Mutating a nanobody against Methanobrevibacter Cas1

The target was the CRISPR-associated endonuclease Cas1 from Methanobrevibacter, possibly a single domain of it.

Target sequence: MKIVIDGYNKSIHKKDNQIVIHEKDKIIDSIKASSVNDITITGKGYITFDALNLIAENNIKFMAINPKEC

Starting nanobody, numbered sequentially along the chain: QVQLQESGGGLVQAGGSLRLSCAASGRTSSLKAMGWFRQAPGKEREFVAAIHLNPGITYDADSVKGRFAISRDNAKNTVYLQMNSLKPEDTAVYYCAASEEPMASLVGGRPDYWGQGTQVTVSS

Backbone model:
Amino acid sequence: MKIVIDGYNKSIHKKDNQIVIHEKDKIIDSIKASSVNDITITGKGYITFDALNLIAENNIKFMAINPKEC
Amino acid sequence: QVQLQESGGGLVQAGGSLRLSCAASGRTSSLKAMGWFRQAPGKEREFVAAIHLNPGITYDADSVKGRFAISRDNAKNTVYLQMNSLKPEDTAVYYCAASEEPMASLVGGRPDYWGQGTQVTVSS
């Protein structure tokens, strides 16, 4: 599964074996890392170090894409 | 309770494009996610794409990566599936789905609501 996140006020966290997506400190989704193959985040989001390690452990392709300048 | 109505299915040549629509009615304020599944003849229903109704998160199946895009209108009661670069293997009945729970339930194939389905046929 591929997840695409518009990263404005979004962040990626870890809880156990789950990837947890926050918006302004509220949890908005949680999904098993083992079911994810790709994550793309656009804009000005962030990822915790724990979440990055979980991504690496599950061989998830992670991309952060900056929006193009107008 | 929520009712889902799909539209926009049909016959299209390989390499073509088609746009599916799903309109939600009833108590739609409780919905958190909407998405699309498909079922080809003799196969199990499979996840295609899903979108959070509040903002900015979409989920795509690997089989349609880069070819299909899910979106919604400003009213938040209608979602669309833009299907590009269609292949004969995309031939299926496409079902709209909706959930009052976060995306994990919908992606896992257990949404709270199903549409009746719309046929998409891709000829070679």

All structures and binding effects described here were predicted by a model, not measured in a laboratory.

The nanobody mutation P102F, in CDR3, performed about as well as the starting sequence in silico. Proline had only grazed target I28 and D29, whereas phenylalanine lay against both and reached I27. The added contact brought no clear benefit, so the starting design remained the parent sequence.

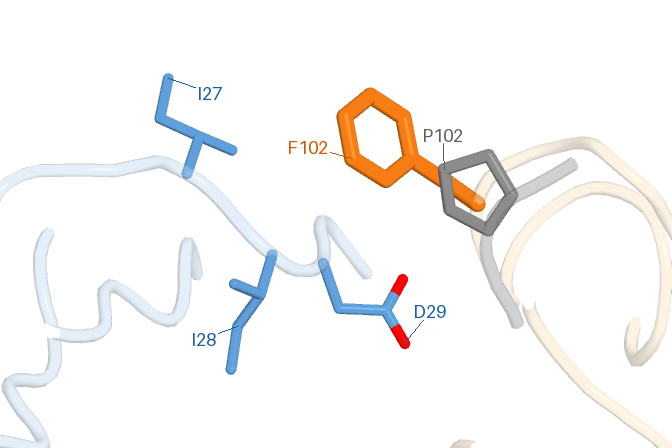
P102F beside target I27, I28 and D29, with the old side chain gray, the new one orange and target residues blue. In every panel, a dashed line is a polar contact in that particular model; the description keeps to bonds found in a majority of the models.

P55Y/I57V, in CDR2, was predicted to bind more tightly and became the parent sequence. P55 had scarcely reached target K10 and E23, while the larger tyrosine rested against E23 and I28. Valine at 57 kept isoleucine's contact with target I5 but gave up K10, I21 and I28. The mutations came together, so neither can be credited alone.

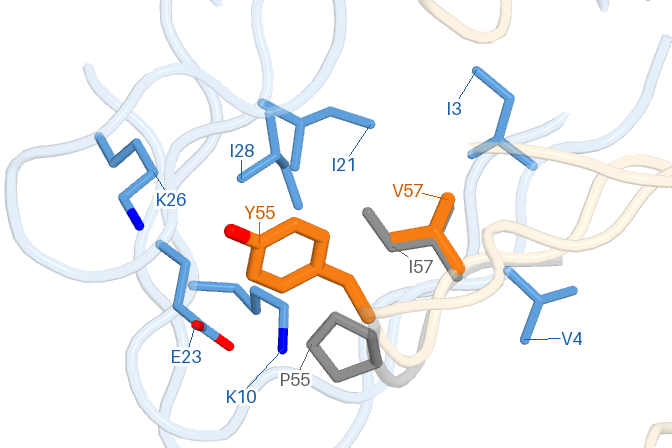
P55Y/I57V with nearby target residues, including K10, I21, E23 and I28.

Y59I/V107F underperformed in silico, and the model could not place it reliably on the target. In the parent, Y59 of CDR2 had covered target M1, I3 and I31 and hydrogen-bonded to D29, while V107 of CDR3 also touched M1. Removing one ring and adding another may have spoiled the fit around this hydrophobic patch.

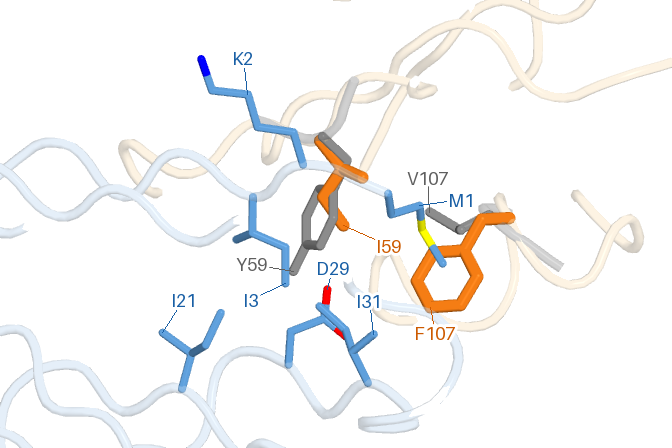
Y59I/V107F near target M1, I3, D29 and I31.

The calculation strongly disfavored Y55S/V57E, which also lacked a dependable binding mode. Serine is much smaller than the tyrosine that had spanned target E23 and I28. Glutamate put a charge where valine had met the hydrophobic target I5, a plausible further cost.

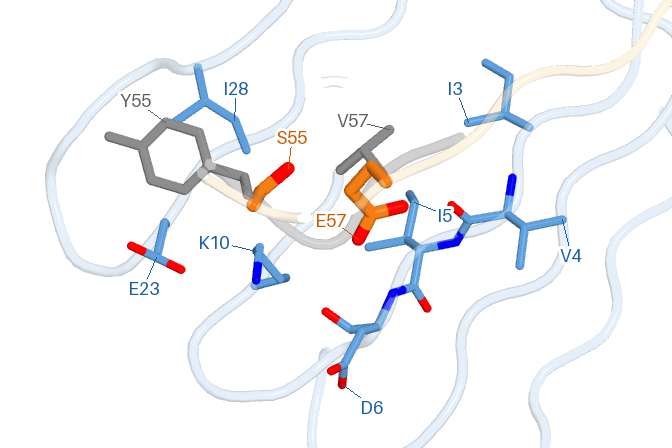
Y55S/V57E laid onto the parent's pose, near target I5, E23 and I28.

Y59R/A104W was far less likely to bind, by the model, and its position on the target was uncertain. Arginine replaced the ring over target M1, I3 and I31 with a flexible, charged chain. Tryptophan added bulk in CDR3, where alanine had just brushed target D29, S30 and I31. Either could have been responsible.

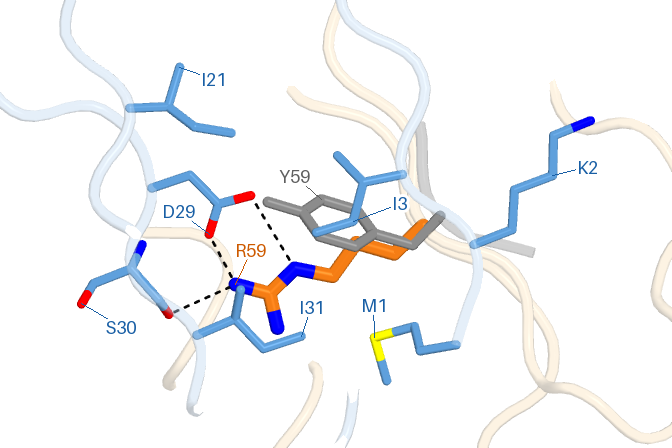
Y59R near target M1, I3, D29 and I31.

Y55D/V57I was predicted to bind much more weakly, with no trustworthy complex to inspect. Isoleucine restored the starting residue beside target I5, so suspicion fell mainly on the aspartate. It removed the ring that had lain against target I28 and may have been repelled by E23.

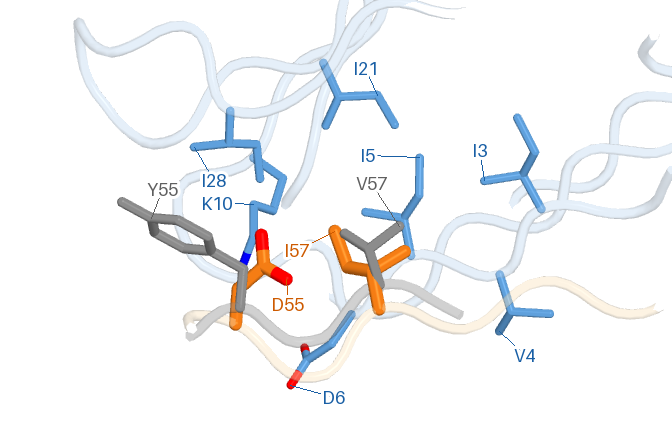
Y55D/V57I laid onto the parent's pose, near target I5, K10 and I28.

Y59E underperformed by a wide margin in silico and could not be positioned with confidence. As a single mutation, it showed that position 59 mattered in its own right. A carboxylate is probably a poor substitute for a ring over target M1, I3 and I31, especially with the acidic D29 alongside.

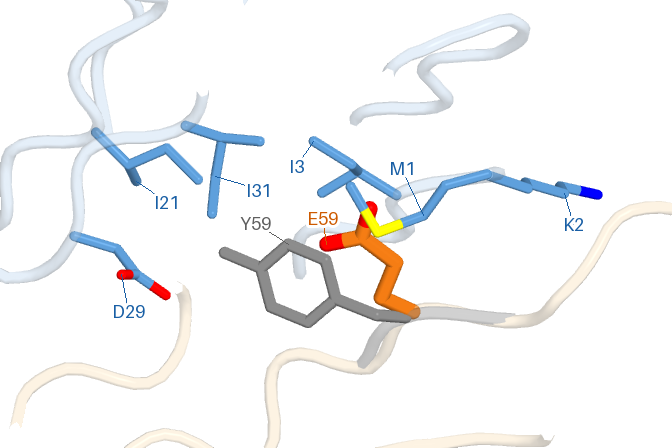
Y59E laid onto the parent's pose, near target M1, I3, D29 and I31.

The model rated Y55K/Y59W less likely to bind and found no convincing placement for it. Lysine might have paired with target E23, but it sacrificed the ring against I28 and brought a positive charge near K10. Tryptophan, though aromatic, may have been too large for the site that Y59 filled.

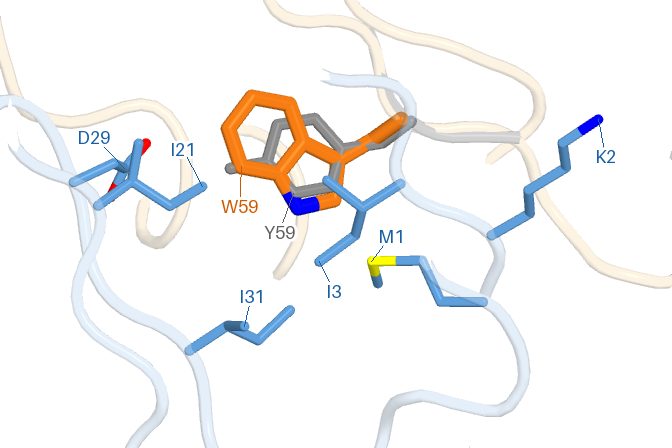
Y59W near target M1, I3, D29 and I31.

A33L, in CDR1, outperformed the parent sequence in silico and replaced it. Neither alanine nor leucine made steady contact with the target, but the nanobody's H52, in CDR2, now settled against target I28 and D29. The larger side chain may have acted indirectly, by bracing the neighboring loop.

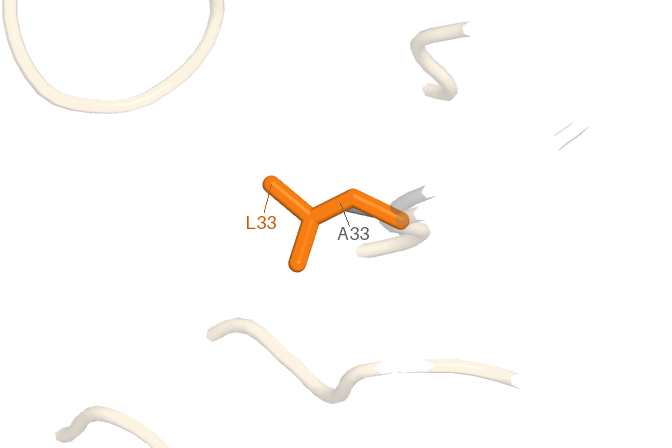
A33L, with no target residue close enough to be drawn.

Y55N was disfavored by the calculation and was set aside. Asparagine kept the contact with target I28 but exchanged E23 for K10, and the nanobody's H52 lost its close fit against I28. In this parent, the smaller residue apparently supported that part of the interface less well.

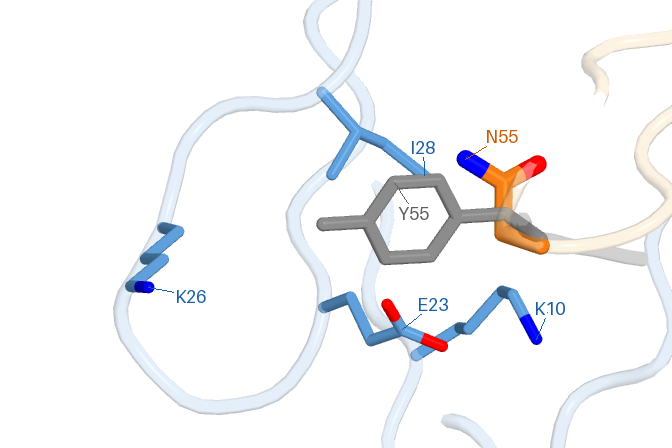
Y55N among target K10, E23, K26 and I28.

For G56R, in CDR2, the prediction was tighter binding, and the mutation was carried forward. Glycine had offered only a main-chain hydrogen bond to the backbone of target D6. Arginine kept that bond, lay along D6 and formed a salt bridge with it, a likely source of the gain. In CDR3, P102 also drew against target D29, and M103 against I31.

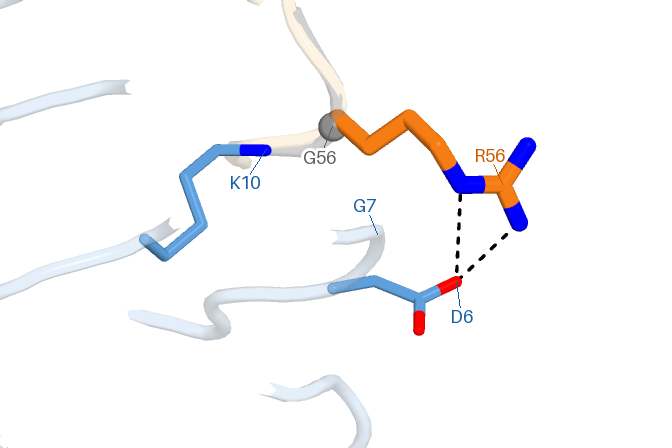
G56R beside target D6, G7 and K10.

Y55N/M103I was favored by the calculation and became the parent sequence. Y55 had been touching target E23 and I28 and, by now, hydrogen-bonding to K26. Asparagine stayed against I28 and hydrogen-bonded to E23 through its side chain and to K10 through its backbone. I103 retained methionine's backbone hydrogen bond to target D29 and its contact with I31, and also nestled against D29. Meanwhile, D29 lost its hydrogen bond from the nanobody's Y59 and its contact with P102. Since Y55N alone had underperformed earlier, the difference could reflect M103I, the newly adjacent R56, or both.

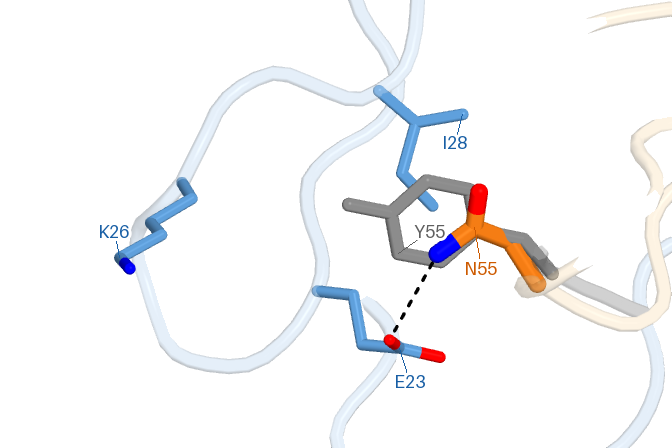
Y55N beside target E23, K26 and I28.

Y59F left predicted binding essentially unchanged and was not adopted. Phenylalanine still covered target M1 and I3, although it no longer reached I31. The tyrosine hydroxyl had already stopped bonding to D29 in this parent, which suggests that the ring was the more important part.

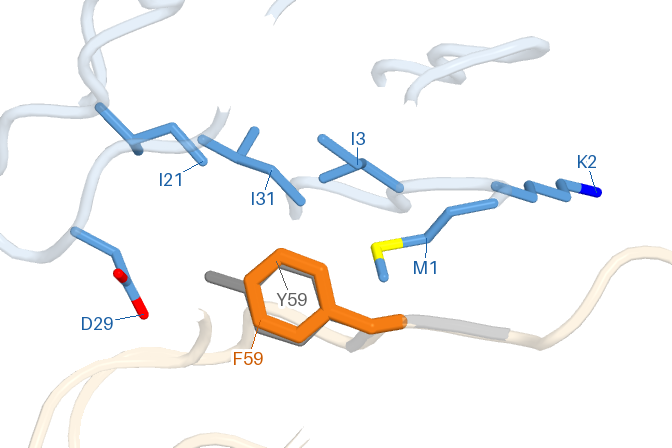
Y59F near target M1, I3, D29 and I31.

V57I matched the parent sequence in silico, so valine stayed. Isoleucine added target K10 and I21 to the existing contact with I5, while the nanobody's Y59 slipped away from I31. Either branched hydrophobic residue seemed to suit this position.

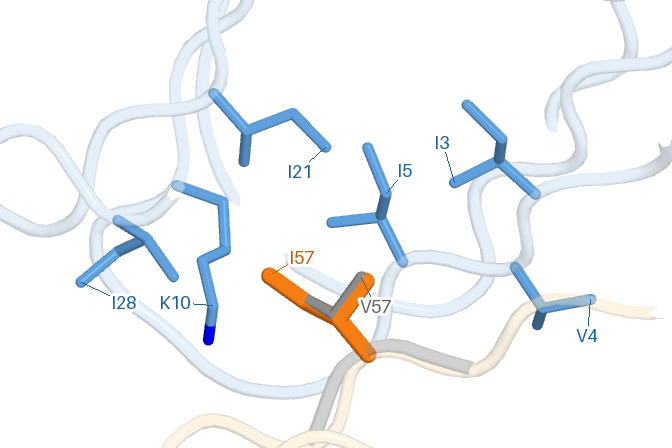
V57I among target residues including I5, K10 and I21.

R56V/Y59F was predicted to bind more weakly. Valine preserved the backbone hydrogen bond and side-chain contact with target D6 but could not form the salt bridge, and the nanobody's N55 lost its hydrogen bond to E23. F59 again fell short of target I31. Because Y59F alone had been neutral in this parent, the result pointed to the loss of arginine.

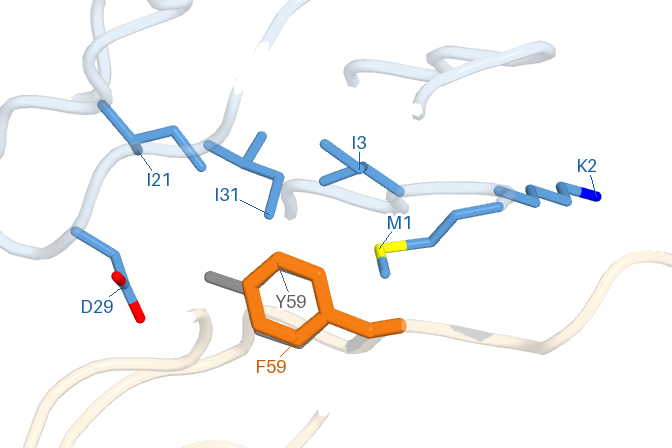
Y59F near target M1, I3, D29 and I31.

By the model, N55P/R56T was much less likely to bind. Proline touched target K10, E23 and I28 but made none of asparagine's hydrogen bonds. Threonine hardly reached target D6, losing both the salt bridge and the backbone bond. The nanobody's V57 and Y59 also parted from target I5 and I31, respectively, suggesting that CDR2 had loosened more broadly.

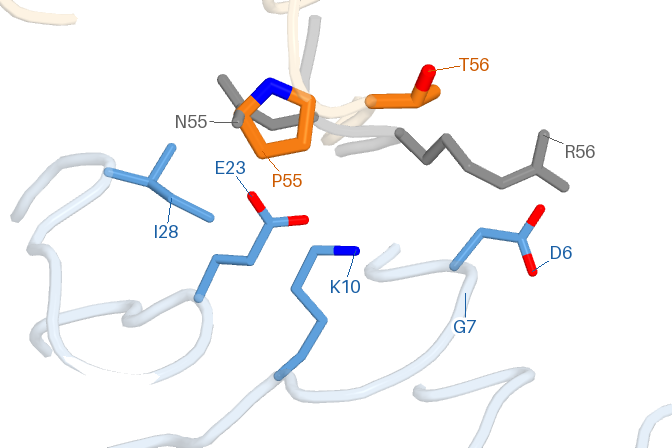
N55P/R56T near target D6, K10, E23 and I28.

I103D/V107Y underperformed in silico. Aspartate lost isoleucine's backbone hydrogen bond to target D29 and its contact with I31, remaining only marginally in touch with D29, perhaps through charge repulsion. Y107 kept valine's contact with target M1 and also lay against D29 and hydrogen-bonded to it, while the nanobody's Y59 regained its own bond to D29. These additions apparently did not compensate.

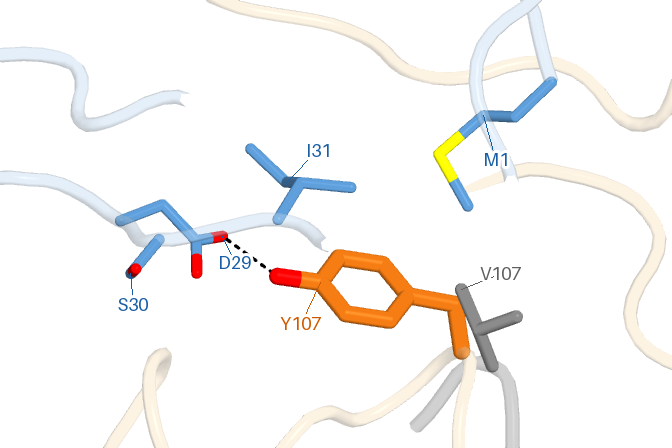
V107Y beside target M1, D29, S30 and I31.

R56I/Y59W was strongly disfavored by the calculation, which produced no reliable complex. Isoleucine could not replace arginine's salt bridge to target D6, and tryptophan may again have crowded the patch formed by M1, I3 and I31. Their separate effects could not be resolved.

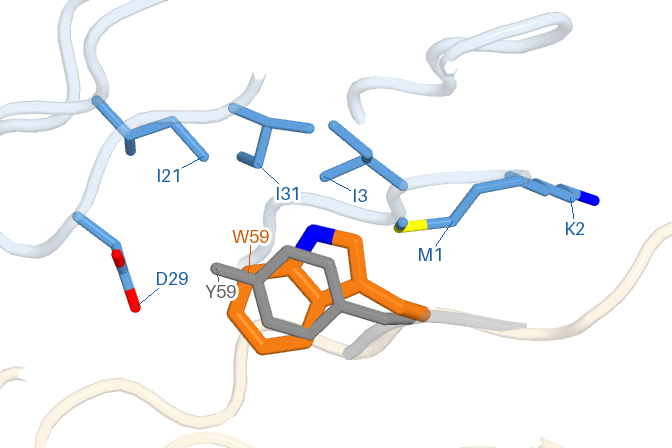
Y59W laid onto the parent's pose, near target M1, I3, D29 and I31.

The best design overall carried A33L/P55N/G56R/I57V/M103I. It far outperformed the starting nanobody in silico, and its interface was modelled with confidence.

Final sequence: QVQLQESGGGLVQAGGSLRLSCAASGRTSSLKLMGWFRQAPGKEREFVAAIHLNNRVTYDADSVKGRFAISRDNAKNTVYLQMNSLKPEDTAVYYCAASEEPIASLVGGRPDYWGQGTQVTVSS

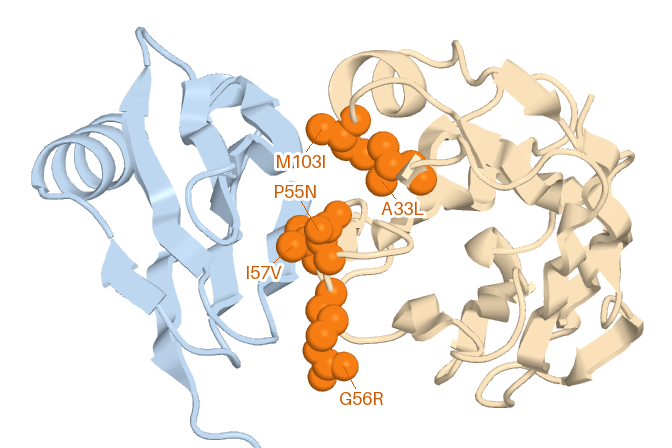
The final complex, with the target pale blue, the nanobody pale orange and the side chains that differ from the start as orange spheres.

Taken together, the predictions favored a binder that ran along the target's N-terminal strand and the loop after it, with nanobody positions 56, 58 and 60 forming backbone hydrogen bonds to target D6, V4 and K2. The framework residues D62 and K65, never mutated, extended this interface through hydrogen bonds to target M1 and N37 and a salt bridge to D38, respectively.

On that foundation, the model preferred arginine at nanobody position 56 to pair with target D6, valine or isoleucine at 57 against I5, and tyrosine or phenylalanine at 59 over M1 and I3. Position 55 depended on context: tyrosine was preferred at first, and asparagine, hydrogen-bonded to target E23, was favored in the company of R56 and I103. The favored designs also had a hydrophobic residue at 103 against target I31, valine at 107 against M1, and leucine at 33, which may have helped seat H52 against target I28 and D29.

The predictions argued against glutamate at 59 and against giving up R56. Variants with acidic residues at 55, 57 or 103, or with isoleucine, arginine or tryptophan at 59, were also disfavored, although each carried a second mutation. Extra contact alone, as with F102 or I57, brought no predicted gain.